Substitutions in a nanobody against Weeksellaceae LolA

The target was LolA, the outer membrane lipoprotein carrier protein, from Weeksellaceae. The modelled site lay mostly on beta strands, with a few loop residues, and mixed hydrophobic side chains with polar and charged ones. The binder was a 124-residue nanobody. All structures and binding effects here were computed, not measured.

Target sequence: MKNIFKKLSVGILVVATTASFSAQKIDAKAKNILDAVATNYKSKNNVYFKFVYGTGTGKKVTKTEPGIFYSAKDKYKLKIMGIEQIYDGSKIYNISAEDQEITVAKPTGSEQMFSPLNYIEEYKKGYNVKYIGKLNVNGVNSDYIKLTPTTNNGIKEVNIFINDAKKKLVKIEQFSKDNSVSVIAISDYRENQKLSNTMFNFDKDQYKNYFVTEL

Starting nanobody: QVQLVESGGGLVQPGGSLRLSCAASGFTFSDYFMNWVRQPPGKGLEWVSAINPGGSDTYYADSVEGRFTIIRDNDKKMVYLQMTSLKTEDTAVYYCARVDIVEVTYGPSGLDPEGQGTQVTVSS

The two are predicted to dock like this:
Amino acid sequence: MKNIFKKLSVGILVVATTASFSAQKIDAKAKNILDAVATNYKSKNNVYFKFVYGTGTGKKVTKTEPGIFYSAKDKYKLKIMGIEQIYDGSKIYNISAEDQEITVAKPTGSEQMFSPLNYIEEYKKGYNVKYIGKLNVNGVNSDYIKLTPTTNNGIKEVNIFINDAKKKLVKIEQFSKDNSVSVIAISDYRENQKLSNTMFNFDKDQYKNYFVTEL
Amino acid sequence: QVQLVESGGGLVQPGGSLRLSCAASGFTFSDYFMNWVRQPPGKGLEWVSAINPGGSDTYYADSVEGRFTIIRDNDKKMVYLQMTSLKTEDTAVYYCARVDIVEVTYGPSGLDPEGQGTQVTVSS
Repeated sequence: MKNIFKKLSVGILVVATTASFSAQKIDAKAKNILDAVATNYKSKNNVYFKFVYGTGTGKKVTKTEPGIFYSAKDKYKLKIMGIEQIYDGSKIYNISAEDQEITVAKPTGSEQMFSPLNYIEEYKKGYNVKYIGKLNVNGVNSDYIKLTPTTNNGIKEVNIFINDAKKKLVKIEQFSKDNSVSVIAISDYRENQKLSNTMFNFDKDQYKNYFVTEL
Repeated sequence: QVQLVESGGGLVQPGGSLRLSCAASGFTFSDYFMNWVRQPPGKGLEWVSAINPGGSDTYYADSVEGRFTIIRDNDKKMVYLQMTSLKTEDTAVYYCARVDIVEVTYGPSGLDPEGQGTQVTVSS
């Protein structure tokens, strides 16, 4: 049973907004900040995020999971909740050590939604974007940006906090209409690290005993 | 039981140096931002410095940037504040404080001290 992937898709990232012909209201300051952050990360040979994924209800986070995300060009590796997701440039591999199962899929967009960076790009469709102001987050002076959906997609709002001085992601909060909350809080960041040239390769020899499903 | 124990304060002349230490126990130290805050005589708490859980990013109040350095050792569960070029306005009780990075409620009291602090007095 692959309930963890369903929970990740719902809890971390809700992306599949239909392209409705709703006018977005996008503050120019917020757009400039989000675009600068995206450009900064894309300019690196590779990026590494260590983060904590938190879930709860209302304004109370009651469950946390550590996560690690590597990205280089169009490839990535995500590790969270005992799941490893690898995009090797061609296919997405979802590897469950607990279930000893692997699913293999072509990228459809929805699978790539597990990237912490996707929120930086998602404002471009389906959200009003407002610059709220400055807020000290974890001791960091942050630009506070609020996204509110233009469609009824189950999200109430998404808050994005950007390091003022460095133009780097600090934290993302998603509040949903069902009163759930989820958080991605960056705990460590590295860039331009020396990575193995097999870093984003699926090594099937490591997983000979796993049950493999092609989707 | 969460404990934060500050030490290393003392009396020093202007231009002098001190290194403050904070020993942490009772929580998963490597999951938290660590901060230094201070309370000058007769005033409220004042934020000084922060360091992220991994130790790769440090943050400083304008009044101390270039003079103070925050350092953490996750293996020893320690955070330090290396202070140099001390000024009389640096006189305060210094506290370390932790911040749960997933907290979504923000307020003026989010950096409440949990320990006794350590006194730094900068005096001619």

Numbering runs sequentially along each chain shown, without an antibody numbering scheme.

The first variant changed binder Gly54 to Ser. The glycine had formed a backbone-to-backbone hydrogen bond with target Ser187. Predicted engagement improved over the start, and the substitution was kept. Ser54 hydrogen-bonded to target Asp188 instead, while binder Tyr59 gained contact with target Lys166 and binder Phe33 lost contact with target Asn138. A hydroxyl is a good partner for a carboxylate, which may explain the gain.

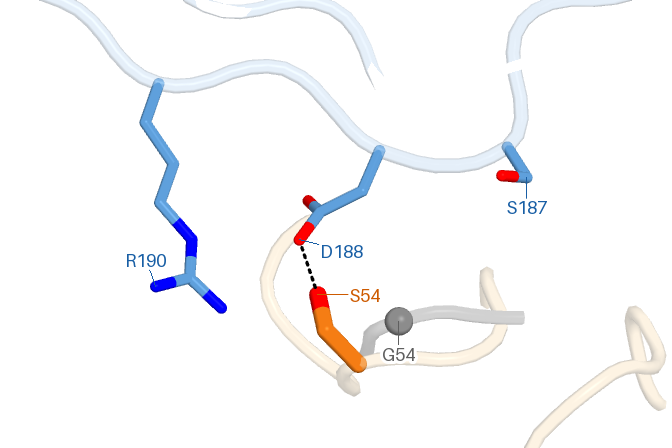
Gly54 to Ser, with the old residue in gray, the new one in orange, and target Ser187, Asp188 and Arg190 in blue. In every panel, a dashed line is a polar contact in that particular model; the text counts only contacts that most of the models share.

Next, binder Tyr106 was changed to Leu. The tyrosine had rested against target Leu135, Phe161 and Glu173 and hydrogen-bonded to that glutamate. With leucine in place, binding was expected to weaken sharply, and the variant was dropped. The nanobody could not be placed reliably, so its new contacts were unknown. Leucine lacks both the ring and the hydroxyl, and either could have mattered.

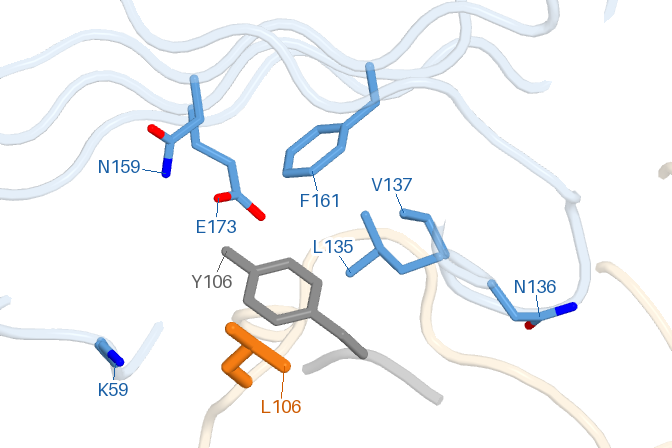
Tyr106 to Leu, overlaid on the earlier pose, near target Leu135, Phe161 and Glu173.

Binder Ser54 to Arg replaced the serine bonded to target Asp188. This badly undermined the predicted interaction, so serine stayed. No dependable binding geometry emerged. Although arginine can pair with aspartate, its long side chain may not have fitted where glycine and serine did.

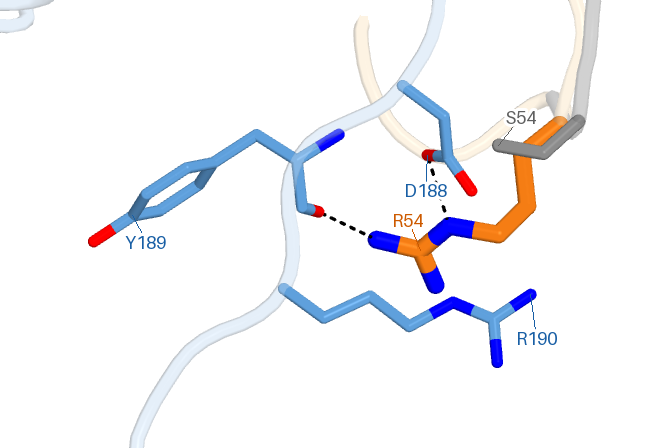
Ser54 to Arg beside target Asp188, Tyr189 and Arg190.

Binder Val102 to Leu altered a residue nestled against target Val52, Val61 and Val183. The computed effect on binding was strongly unfavorable, and valine was retained. The variant's position on the target was uncertain. Both side chains are hydrophobic, so the likely issue was leucine's extra length or different branching.

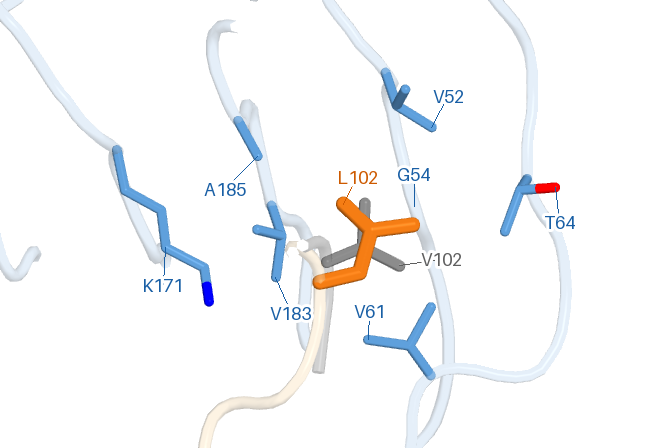
Val102 to Leu among target Val52, Val61 and Val183.

Binder Val99, which lay against target Asn138, was then changed to Ile. For this nanobody, the substitution was predicted to hinder binding severely, and it was discarded. There was no trustworthy complex to inspect. Isoleucine adds only one methylene group, which suggested little spare room here.

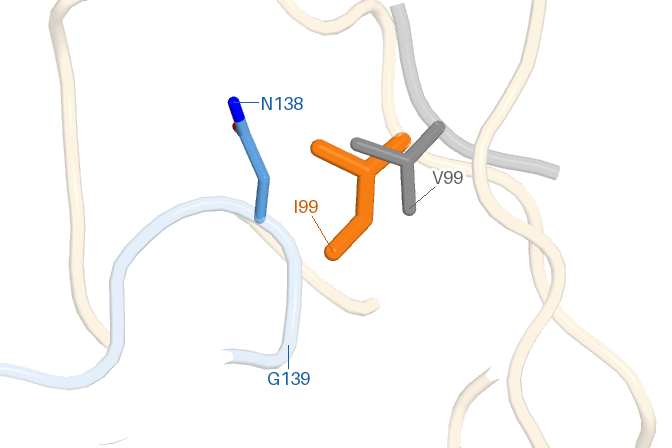
Val99 to Ile next to target Asn138 and Gly139.

Binder Thr105 to Lys changed a residue that only grazed target Asn138. Modelled engagement improved over the best design so far, and Lys105 was carried forward with Ser54. The lysine made no lasting contact with the target, although binder Asn52 gained a hydrogen bond to target Asp188. The benefit may have been indirect, since the lysine's own contacts did not explain it.

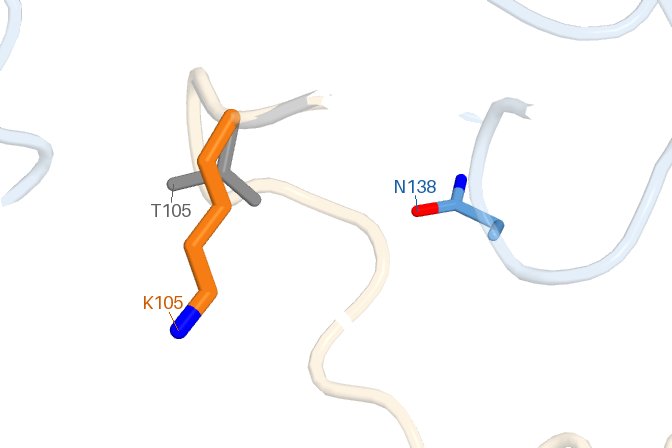
Thr105 to Lys, shown with target Asn138.

Binder Tyr59 to Met replaced a ring that leaned on target Val140 and Lys166. Once this was applied, predicted binding became much weaker, so tyrosine remained. The complex could not be modelled with confidence. Flexible methionine may have been a poor substitute for a flat, rigid packing surface.

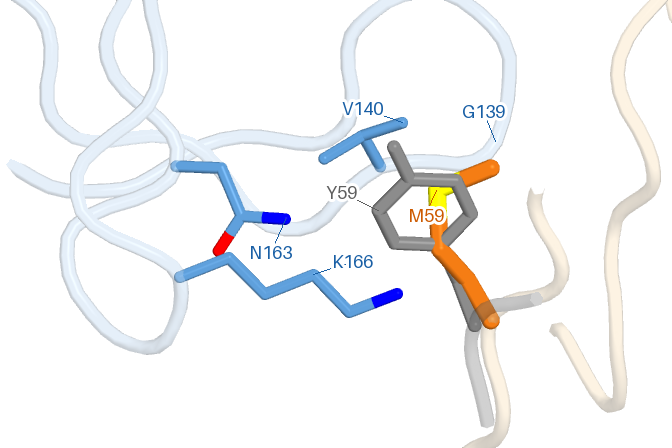
Tyr59 to Met near target Val140, Asn163 and Lys166.

Binder Ile101 was changed to Thr. The isoleucine had touched target Val52, Asn138, Ala185 and Ser187, with backbone hydrogen bonds to Asn138 and Lys171. The modelled interaction suffered greatly as a result, and the variant was set aside. It had no reliable placement. Threonine keeps the beta branch but is smaller and polar, so it probably filled this partly hydrophobic spot poorly.

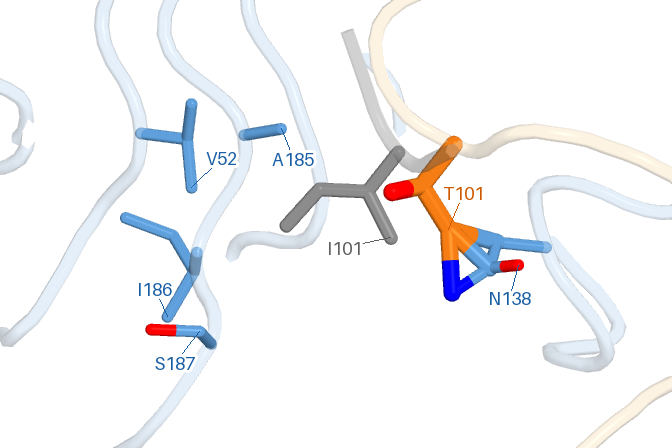
Ile101 to Thr with target Val52, Asn138, Ala185 and Ser187.

Binder Pro53, which sat against target Ser187, was changed to Tyr. The predicted effect on binding was favorable, and Tyr53 joined Ser54 and Lys105 in the best design so far. The tyrosine kept the Ser187 contact, reached target Val52 and formed a backbone-to-backbone hydrogen bond with Ser187, while binder Asn52 lost its bond to target Asp188. The gain plausibly came from the larger packing surface and from a freer backbone with an amide hydrogen, which proline lacks.

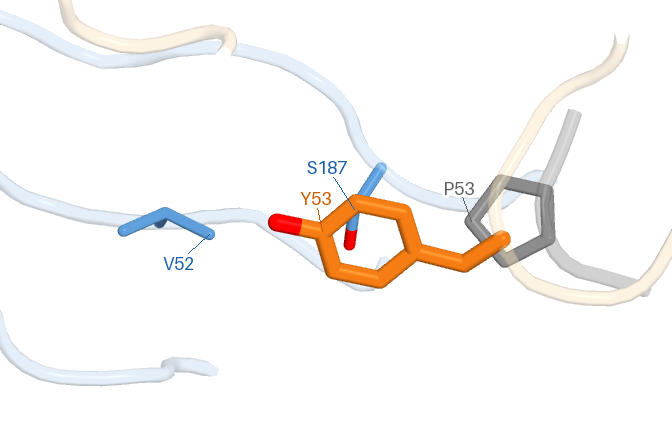
Pro53 to Tyr beside target Val52 and Ser187.

Binder Ile101 to Thr was then tried with Tyr53 present. The isoleucine still contacted target Val52, Asn138, Ala185 and Ser187 and kept its backbone bonds to Asn138 and Lys171. Computed engagement fell far below that of the best design so far, and isoleucine stayed. Again no convincing complex formed, suggesting that the new tyrosine contact with target Val52 could not replace the isoleucine's packing.

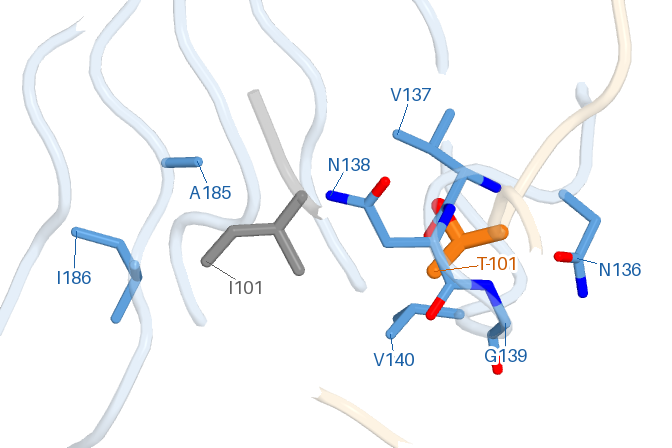
Ile101 to Thr, overlaid on the earlier pose, near target Asn138, Val140 and Ala185.

Binder Leu111 to Thr altered a residue that just brushed target Asn136 and Gly139. With this substitution, binding was expected to stay about the same, and it was not adopted. Threonine made no persistent target contact. The position seemed peripheral enough for its hydrophobic bulk to matter little.

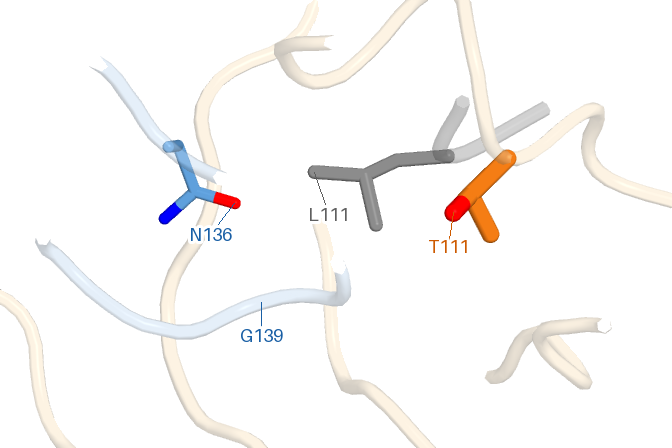
Leu111 to Thr with target Asn136 and Gly139.

Binder Tyr106 to Pro replaced the side chain that contacted target Leu135 and Phe161 and bonded to Glu173. The change heavily undermined the predicted interaction and was not kept. Proline had no steady contact with the target. It probably could not reach the tyrosine's partners, and its constrained backbone may also have reshaped the loop.

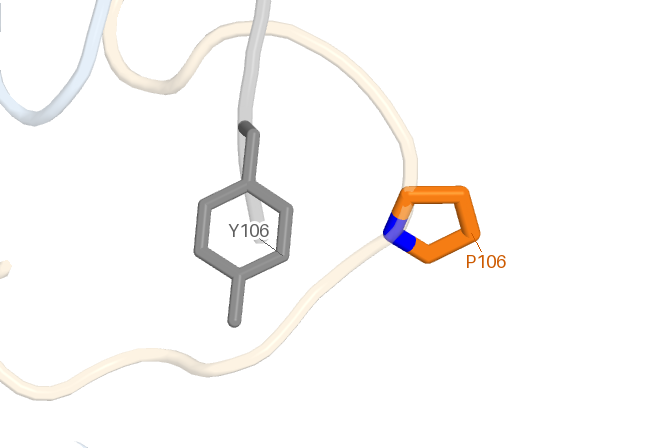
Tyr106 to Pro, with the earlier binder overlaid on the new pose and no target residue close enough to draw.

Binder Val99 to Tyr revisited the residue next to target Asn138. Its computed effect on binding was very unfavorable, so valine was kept. The binding arrangement was unresolved. Together with the isoleucine result, this pointed to a tight space that rejected larger side chains, whether aliphatic or aromatic.

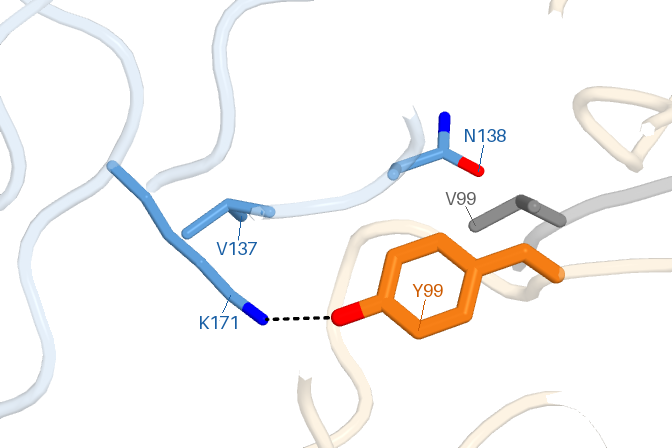
Val99 to Tyr near target Val137, Asn138 and Lys171.

Binder Tyr106 to Leu was repeated on the design that now included Tyr53 and Lys105. Tyr106 still lay against target Leu135, Phe161 and Glu173, with its hydrogen bond intact. For this binder too, leucine was predicted to hinder binding greatly, and it was rejected. No reliable pose was found. Every replacement tried here was consistent with a need for the ring, the hydroxyl or both.

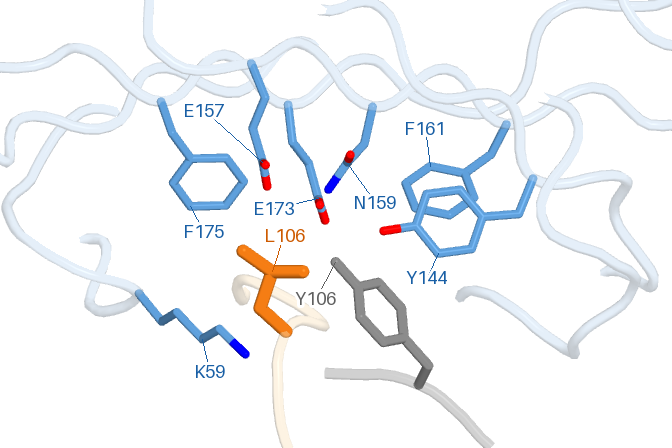
Tyr106 to Leu, overlaid on the earlier pose, with target Phe161, Glu173 and Phe175.

Binder Ser56, which hydrogen-bonded to target Asp188, was changed to Ile. Predicted engagement was comparable to the best design so far, which stayed as it was. Isoleucine only skimmed target Arg190. Binder Asn52 gained a hydrogen bond to target Asp188, and binder Ser54 gained a backbone bond to it. Meanwhile, binder Tyr53 lost its backbone bond to target Ser187, and binder Asp57 lost its salt bridge to target Lys168. These shifts may have roughly cancelled.

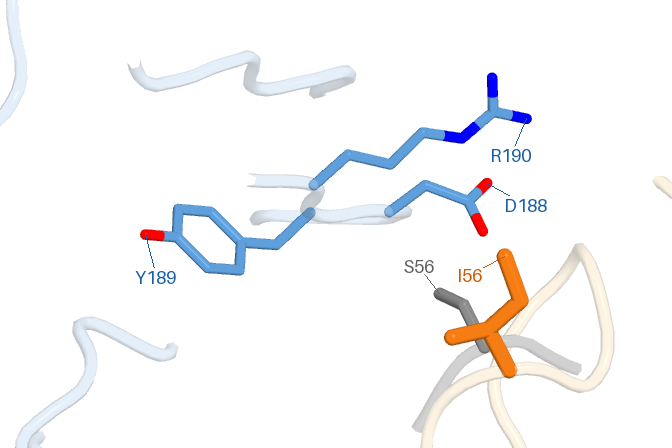
Ser56 to Ile beside target Asp188, Tyr189 and Arg190.

Binder Val102 to Asn changed the residue in contact with target Val52, Val61 and Val183. With asparagine there, binding was expected to weaken greatly, and the variant was dropped. Its placement was too uncertain to assign contacts. A polar amide would probably find few partners among valines, and the leucine result suggested that shape mattered as well.

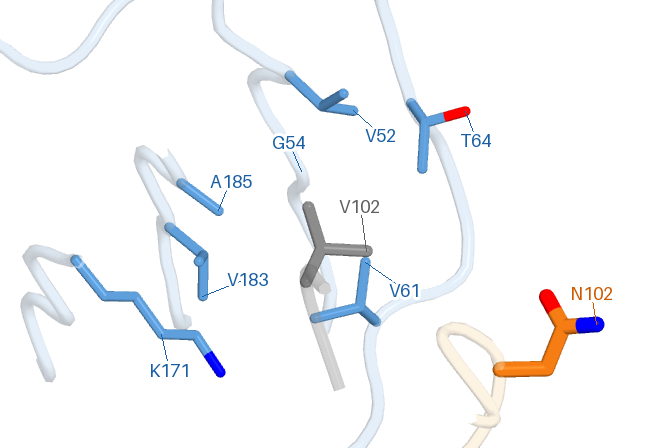
Val102 to Asn, overlaid on the earlier pose, among target Val52, Val61 and Val183.

The best design overall combined Pro53 to Tyr, Gly54 to Ser and Thr105 to Lys. It ranked far above the start in predicted binding, and its interface was modelled with confidence.

Final nanobody: QVQLVESGGGLVQPGGSLRLSCAASGFTFSDYFMNWVRQPPGKGLEWVSAINYSGSDTYYADSVEGRFTIIRDNDKKMVYLQMTSLKTEDTAVYYCARVDIVEVKYGPSGLDPEGQGTQVTVSS

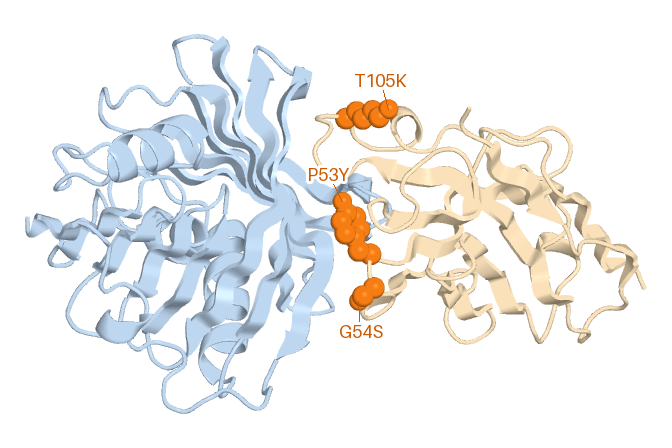
The whole final complex, with the target in pale blue, the binder in pale orange and side chains that differ from the start as orange spheres.

Against this target, the predictions favored a closely fitted third binding loop. That meant a compact binder Val99 beside target Asn138, a hydrophobic Ile101 against target Val52 and Ala185, and a small, branched Val102 on the target's valine cluster. Binder Tyr106 supplied a ring for target Leu135 and Phe161 and a hydrogen bond for Glu173. Binder Glu103 and Val104 also made contacts but were not varied.

In and around the second loop, the predictions favored tyrosine at binder position 53 against target Val52 and Ser187, a small hydrogen-bond donor at 54 for target Asp188, and tyrosine at 59 against target Val140 and Lys166. Lysine was preferred to threonine at binder position 105 for unclear reasons, while 56 and 111 each tolerated the one substitution tried. The changes to avoid, on these predictions, were extra bulk at 99 or 102, arginine at 54, polar side chains at 101 or 102, and loss of the tyrosine at 59 or 106.